Client: My target is a bacterial cytochrome c, with this sequence: MKRVMFGVLLASCLPMLAWAEGEKAPEREVMKLAPEHETHVRYEMRGFLVSLQGINEALAKQDFEAVARYARQSGAQAPQAAPRGLGKALPPRFREMGSTTHAAFDQLAVDAATMGDTRVVLEQVSGIMKNCIQCHSAYRFGK

My starting design is an 89-residue minibinder: MSLTEDIRLLILAFKRVEKKRKKGKKSAEEYVRKLFKFFRKKLKKYAKSNNPSDRKLAKKVLKEVKKESKKNDLFDAMRAVLKFAKKLI

The predicted pose of the binder on its target:
């Protein structure tokens, strides 16, 4: 009884192992940035996550002024002084997607402050996260 | 943030409120009222800005807000003010 079950499991595992090894993540465009530029971009990515956490926390309290404040932290006017040459070092589409993401945070801040509606804010958060997904599906850091 | 950028954000916010109105959402009336109040508050702040371009733009748009505030339909007023402001940016 154990031998027959072991033989059947082994036979079914071989196709699964080959199948799993054949299903690799899609290739992404490698961004070869200077260390200072990569560090800054990663800092901005962490900033987006801080804003999203703050927005979610404020929504739980229905504090739409705080929602707007957390959103503005990742808006177009929020970026810290970027290292010289970062704009030229980024692929043009990456730069456009980043600009769109910052603008989406600014739009969320205005909509939260004016409508005070949890559903509207969640729709905006979903749109921002789709930008995150699209960019992270297209690019990676590397050599 | 410049007043030009705030006007662009408010145009998109208003389009979202208009879409809710067309779907019969009763909340759209409250949202346009809040949006109009928010815009007036921003304009008053920019009218005191150290940036001369923002000050001049804000004063022109505030004059139009006062004119359009006489309308019975706040959606018509907001649309007219934003259309006026868009021509200036």
């Amino acid at each position: 009884m154990k031998r027959v079950m072991f033989g059947v499991l082994l036979a079914s595992c071989l196709p699964m192992l080959a199948w799993a090894e054949g299903e690799k993540a899609p290739e992404r465009e490698v961004m070869k940035l200077a260390p200072e530029h990569e560090t800054h971009v990663r800092y901005e990515m962490r900033g987006f996550l801080v804003s999203l956490q703050g927005i979610n926390e404020a929504l739980a309290k229905q504090d739409f002024e705080a929602v707007a404040r957390y959103a503005r932290q990742s808006g177009a006017q929020a970026p810290q002084a970027a290292p010289r040459g970062l704009g030229k070092a980024l692929p043009p589409r990456f730069r456009e997607m980043g600009s769109t993401t910052h603008a989406a945070f600014d739009q969320l801040a205005v909509d939260a402050a004016t409508m005070g509606d949890t559903r509207v804010v969640l729709e905006q958060v979903s749109g921002i996260m789709k930008n995150c997904i699209q960019c992270h599906s297209a690019y990676r850091f590397g050599k | 943030m410049s007043l030009t950028e705030d006007i662009r954000l408010l145009i998109l916010a208003f389009k979202r409120v208009e879409k809710k109105r067309k779907k019969g959402k009763k909340s759209a009336e409250e949202y346009v009222r809040k949006l109009f109040k928010f815009f007036r508050k921003k304009l008053k702040k920019y009218a005191k800005s150290n940036n001369p371009s923002d000050r001049k733009l804000a004063k022109k748009v505030l004059k139009e807000v006062k004119k359009e505030s006489k309308k019975n339909d706040l959606f018509d007023a907001m649309r007219a003010v934003l259309k006026f402001a868009k021509k200036l940016i």

How does it sit?

Consultant: The structures and binding outcomes here are all computed, not measured. The binder lays its first two helices against a helical stretch of the target, from Asp106 to the loop residue Asp117. The interface mixes nonpolar packing, notably on the target's Val110, Thr114 and Met115, with polar links to its Asp111 and Asp117.

Client: Every substitution is in the binder, and the starting design is the working design until something beats it. The first step combines Leu9Ala, Leu12Phe and Lys34Tyr.

Consultant: Leu9 rests on the target's Asp106, Gln107 and Val110, with a backbone hydrogen bond to Gln107. Leu12 touches Gln107, and Lys34 touches Thr114. Predicted affinity falls, and no reliable pose emerges. Shrinking one side chain while enlarging others may spoil the fit, but their effects cannot be separated.

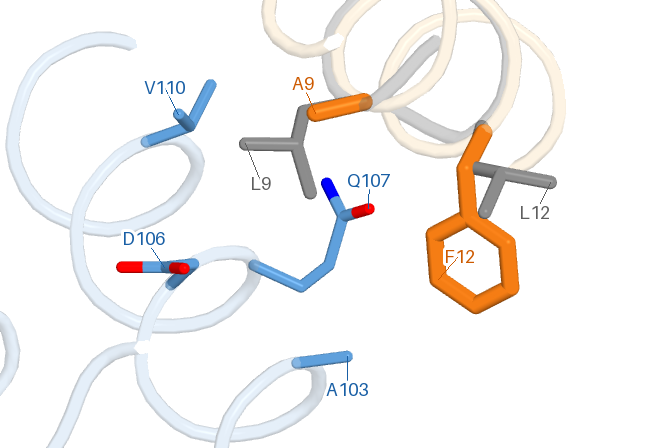
Leu9Ala and Leu12Phe overlaid on the earlier pose near Asp106, Gln107 and Val110, with old side chains gray, new ones orange and target residues blue. Only one of the repeated predictions is pictured each time, with dashes for its possible hydrogen bonds; the text follows the consensus of the predictions, so the two can differ.

Client: What about Arg16Asn, Tyr31Lys and Ala77Arg?

Consultant: Arg16 forms a salt bridge with the target's Asp111. Tyr31 lies against Met115 and Asp117, hydrogen bonding to the latter, while Ala77 has no steady partner. The variant underperforms in silico. Its placement is uncertain, possibly because both helices lose a foothold.

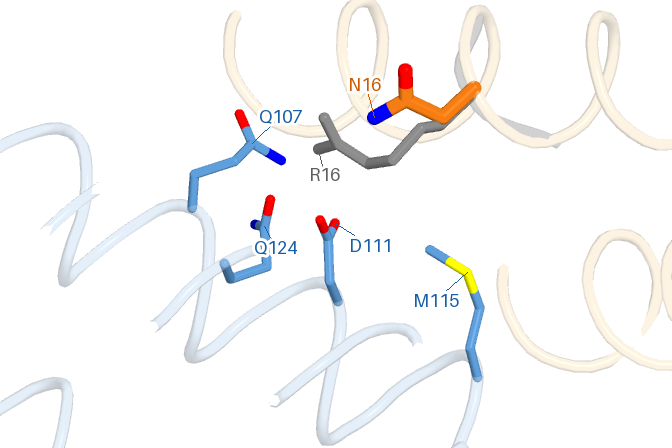
Arg16Asn overlaid on the earlier pose near the target's Gln107 and Asp111.

Client: And Arg16Ala alone?

Consultant: This replaces the arginine paired with the target's Asp111, and is predicted to be harmful. No dependable pose remains, suggesting that this arrangement relies on arginine's charge or reach.

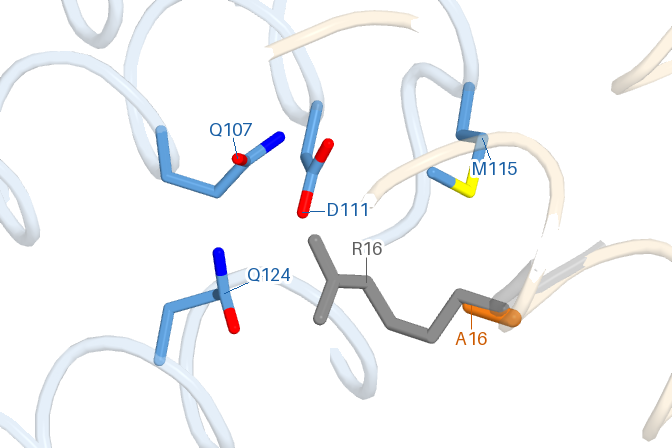
Arg16Ala overlaid on the earlier pose near the target's Gln107 and Asp111.

Client: Suppose I combine Arg16Thr, Lys34Glu and Phe38Ser.

Consultant: Arg16 pairs with the target's Asp111, Lys34 touches Thr114, and Phe38 covers Ala113 and Thr114. The modelled interaction gets weaker, with no settled pose. Losing positive charge beside an acidic surface could contribute, though no single substitution can be blamed.

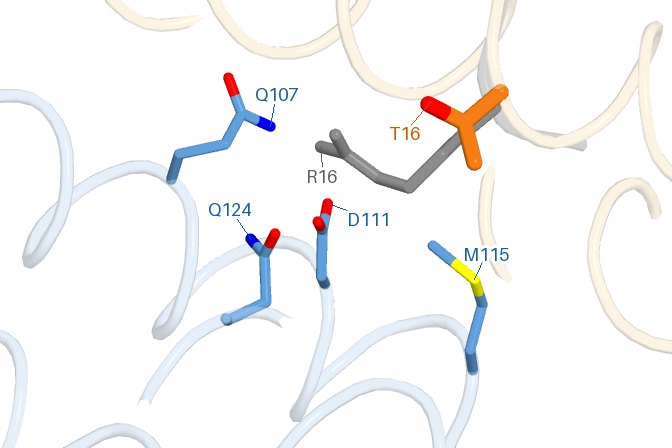
Arg16Thr overlaid on the earlier pose near the target's Gln107 and Asp111.

Client: How does Arg16Asn do by itself?

Consultant: Again the residue replaced is the partner of the target's Asp111. The design is predicted to bind more weakly and has no clear placement. In this setting, a short neutral amide apparently cannot substitute for the salt bridge.

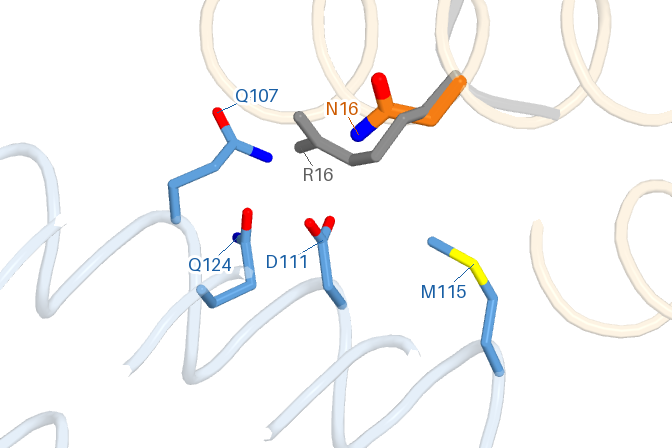
Arg16Asn overlaid on the earlier pose near the target's Asp111 and Met115.

Client: What does Met1Leu do?

Consultant: Met1, in the opening loop, touches the target's Asp106. Predicted affinity is about the same. The pose shifts: Leu1 meets the target's Arg72, the binder's Glu5 reaches Gln77, and Tyr31 hydrogen bonds to Asp111. Meanwhile Leu9 leaves Gln107 and Val17 leaves Met115. Gains seem to offset losses, and Met1 stays.

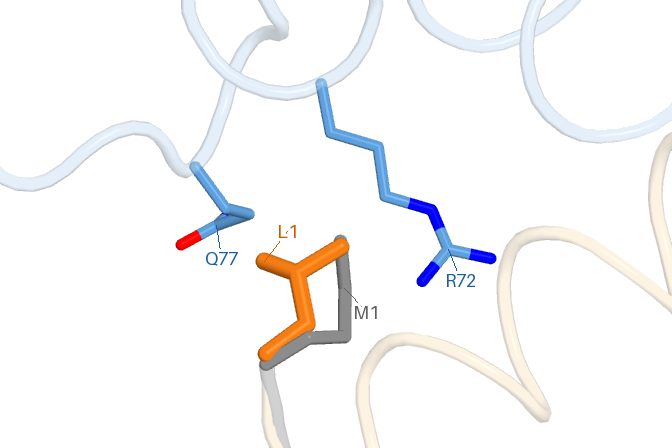
Met1Leu near the target's Arg72 and Gln77, with the old binder overlaid on the new pose.

Client: And Phe38Gly?

Consultant: Phe38, in the second helix, sits on the target's Ala113 and Thr114. The variant is predicted to bind more tightly and becomes the working design. Gly38 only grazes Thr114 and Met115, but the binder shifts. Its Glu30 forms a salt bridge with the target's Arg119, Tyr31 hydrogen bonds to Glu123, and Lys34 meets Asp117, while Leu9 leaves Asp106 and Gln107. Glycine usually destabilizes helices, so the benefit probably comes from making room for this new seating.

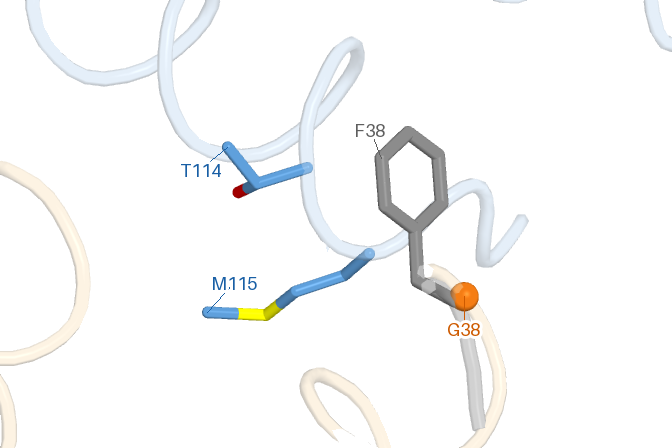
Phe38Gly near the target's Thr114 and Met115, with the old binder overlaid on the new pose.

Client: From there, what about Leu9Trp, Tyr31Trp and Gly38Tyr?

Consultant: Leu9 now lies on the target's Val110 and Thr114. Tyr31 contacts Met115 and Val120 and hydrogen bonds to Glu123, and Gly38 skims Thr114 and Met115. The variant performs comparably in silico, so it is not kept. Its pose is different: Trp9 hydrogen bonds to the target's Asp106, Trp31 covers Asp106, Gln107 and Val110, and Tyr38 hydrogen bonds to Arg72 while touching Val110, Ala113 and Thr114. The rings seem to trade one fit for another.

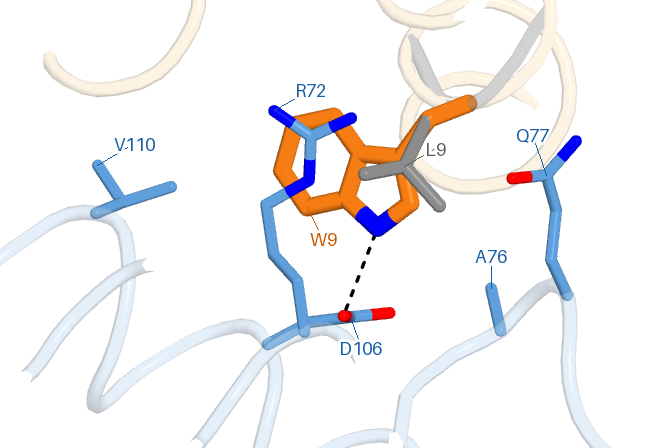
Leu9Trp near the target's Arg72, Asp106 and Val110, with the old binder overlaid on the new pose.

Client: How does Val17Thr fare?

Consultant: Val17 just brushes the target's Met115. Predicted affinity falls. Thr17 has no steady contact, and the links from the binder's Arg16 to Asp111, Tyr31 to Glu123 and Lys34 to Asp117 disappear. A hydroxyl may be poorly suited to this spot beside methionine.

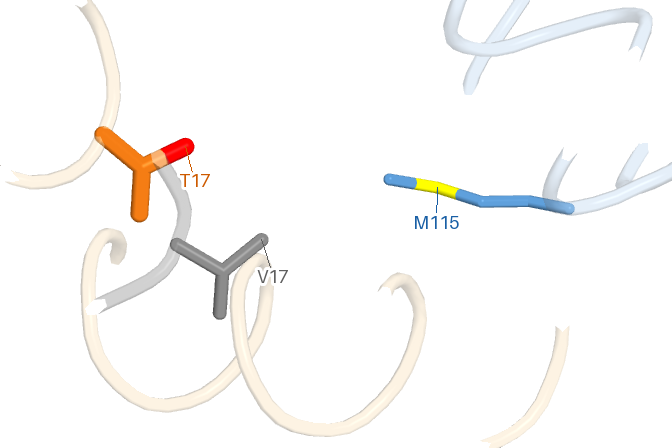
Val17Thr beside the target's Met115.

Client: And Val17Ile?

Consultant: Starting from that same light touch on the target's Met115, the substitution is predicted to be harmless. Ile17 packs more fully on Met115, but the binder's Leu9 loses Val110, perhaps cancelling the gain. Valine stays.

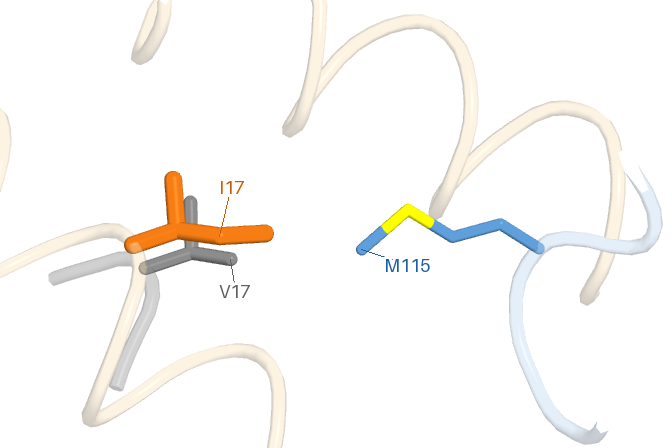
Val17Ile beside the target's Met115.

Client: What happens with Leu35Ala?

Consultant: Leu35 presses against the target's Thr114 and Met115. The modelled interaction gets much weaker, and no trustworthy pose is left. Alanine probably leaves a gap in the central nonpolar packing.

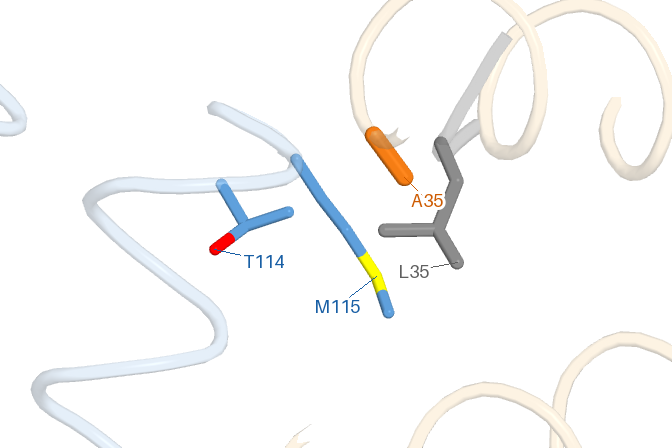
Leu35Ala beside the target's Thr114 and Met115.

Client: Take Arg16Leu, Glu30Met and Leu35Gln together.

Consultant: Arg16 hydrogen bonds to the target's Gln107 and pairs with Asp111, Glu30 pairs with Arg119, and Leu35 covers Thr114 and Met115. This variant is predicted to bind far more weakly, with its placement unresolved. Removing charge pairs and making a central leucine polar could each contribute.

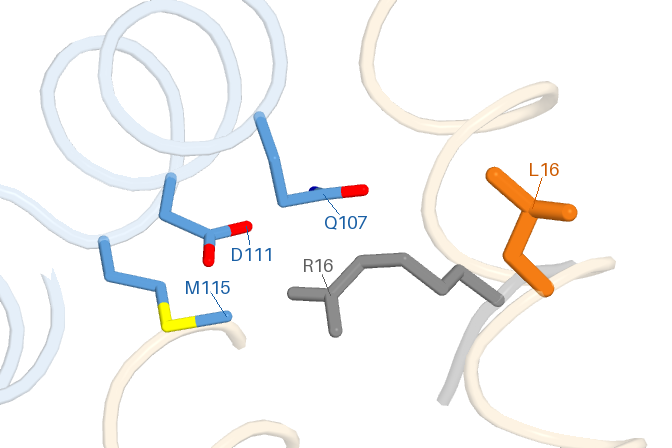
Arg16Leu overlaid on the earlier pose near the target's Gln107 and Asp111.

Client: What about Leu9Val, Tyr31Phe and Phe39His?

Consultant: Leu9 contacts the target's Val110 and Thr114, and Phe39 grazes Thr114. Tyr31 rests on Met115 and Val120, bonding to Glu123. Predicted affinity falls sharply, and no convincing pose appears. Phenylalanine lacks the hydroxyl for that bond, but shorter reach at position 9 or greater polarity at 39 may matter too.

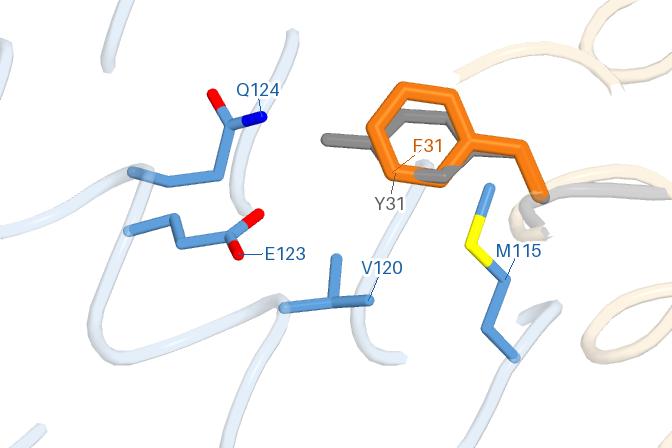
Tyr31Phe overlaid on the earlier pose near the target's Met115, Val120 and Glu123.

Client: And Leu10Phe, Arg16Asn and Glu64Lys?

Consultant: Leu10 lightly touches the target's Thr114, Arg16 engages Gln107 and Asp111, and Glu64 has no steady partner. The combination outperforms the working design in silico by a wide margin and replaces it.

Phe10 packs on the target's Thr114, Asn16 touches Gln107 without the salt bridge, and Lys64 makes no steady contact. The binder's Leu12 gains Val110 and Tyr31 packs on Glu123, although Glu30 approaches the like-charged Asp117. Lys34 loses Val120, Leu35 loses Thr114, and Lys42 loses a hydrogen bond to Ala113's backbone.

Better packing or a more positive charge might explain the gain, but no substitution is isolated here. Since Arg16Asn alone is predicted to harm the starting design, its effect appears to depend on its surroundings.

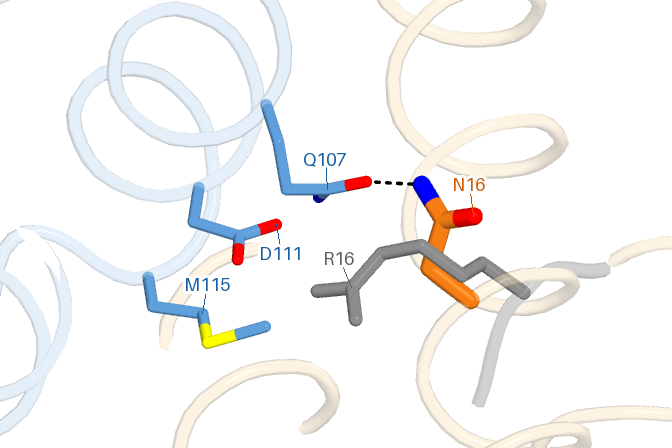
Arg16Asn near the target's Gln107, Asp111 and Met115.

Client: Next come Phe10Asn, Lys20Leu and Lys25Asp.

Consultant: Phe10 sits on the target's Thr114, Lys20 brushes Glu123, and Lys25 has no steady contact. Together they are predicted to be very harmful. The binder takes a different pose, with Asn10 grazing Met115 and neither Leu20 nor Asp25 holding a partner. The lost ring, the lost positive charge or both may be responsible.

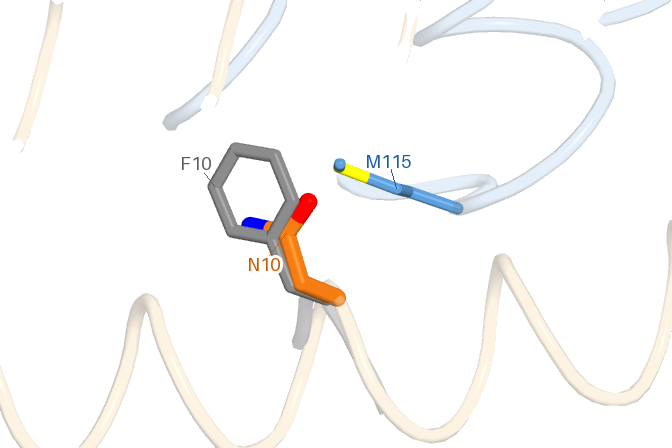
Phe10Asn near the target's Met115, with the old binder overlaid on the new pose.

Client: How about Lys26Pro?

Consultant: Lys26 makes no steady target contact. The modelled interaction is essentially unchanged, and lysine stays. Pro26 finds no partner either, and is probably tolerated because it lies at the start of the second helix.

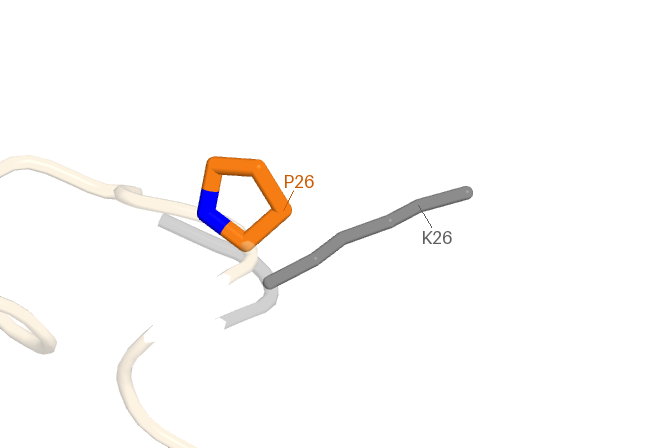
Lys26Pro, with no target residue close enough to be drawn.

Client: And Lys34Asn?

Consultant: Lys34 lies against the target's Met115 and Asp117, forming a salt bridge with the latter. The variant underperforms in silico. Asn34 still touches both but cannot form the bridge, which points to the charge as the useful feature.

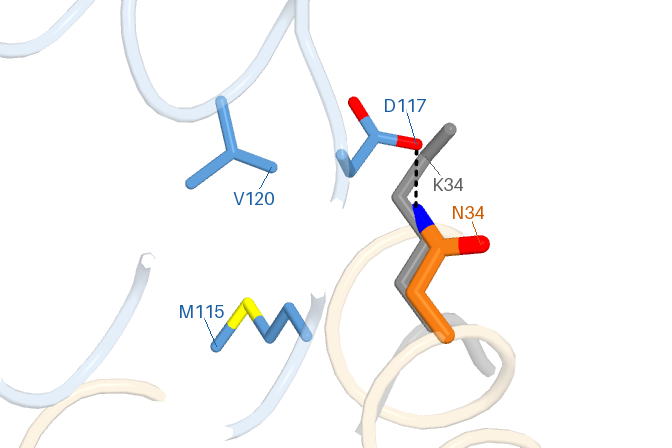
Lys34Asn near the target's Met115, Asp117 and Val120.

Client: What of Lys44Arg, Pro52Lys and Ser53Lys?

Consultant: None of the original residues holds a target contact. Predicted affinity stays level, so the set is not adopted. The replacements make no steady contacts either, suggesting that extra positive charge here offers little.

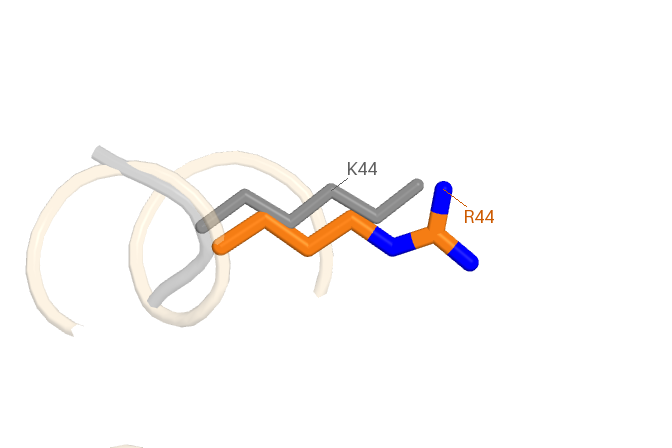
Lys44Arg, with no target residue close enough to be drawn.

Client: What does Val17Ile do in the current working design?

Consultant: Val17 still only skims the target's Met115. The variant is predicted to bind about as tightly. Ile17 packs on Met115, and the binder's Glu30 no longer crowds Asp117. These contacts do not explain the lack of gain, and valine stays.

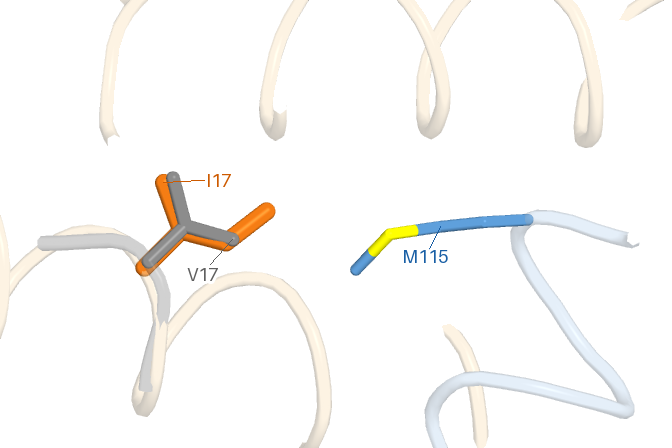
Val17Ile next to the target's Met115.

Client: Which design is best overall?

Consultant: The one carrying Leu10Phe, Arg16Asn, Phe38Gly and Glu64Lys. It is predicted to bind far more tightly than the start, with a confidently modelled interface: MSLTEDIRLFILAFKNVEKKRKKGKKSAEEYVRKLFKGFRKKLKKYAKSNNPSDRKLAKKVLKKVKKESKKNDLFDAMRAVLKFAKKLI

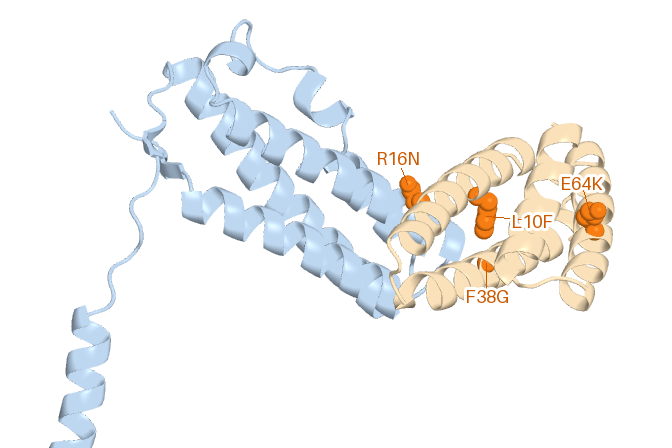
The whole final complex, with the target pale blue, the binder pale orange and side chains that differ from the start shown as orange spheres.

Client: So what does this target want from a binder?

Consultant: The predictions favor nonpolar packing over the target's Val110, Thr114 and Met115, supplied by the binder's Leu9, Phe10, Leu12, Ala13 and Leu35, with valine or isoleucine at position 17. The binder's Tyr31 suits the edge, laying its ring on Met115 and Val120 and offering a hydroxyl to Glu123. Glycine at 38 appears to allow this seating.

Around that center, they favor complementary charges: the binder's Lys34 with the target's Asp117, Glu30 with Arg119, and Lys42 with Glu65. Of these, only Lys34 is tested alone. Position 16 depends on context, preferring arginine in the starting design but accommodating asparagine against the target's Gln107 in the final one.

The predictions argue against shrinking Leu35, making position 17 polar or removing the charge at 34. Less certainly, since the evidence comes from combined substitutions, they discourage losing the ring at 10 or the hydroxyl at 31.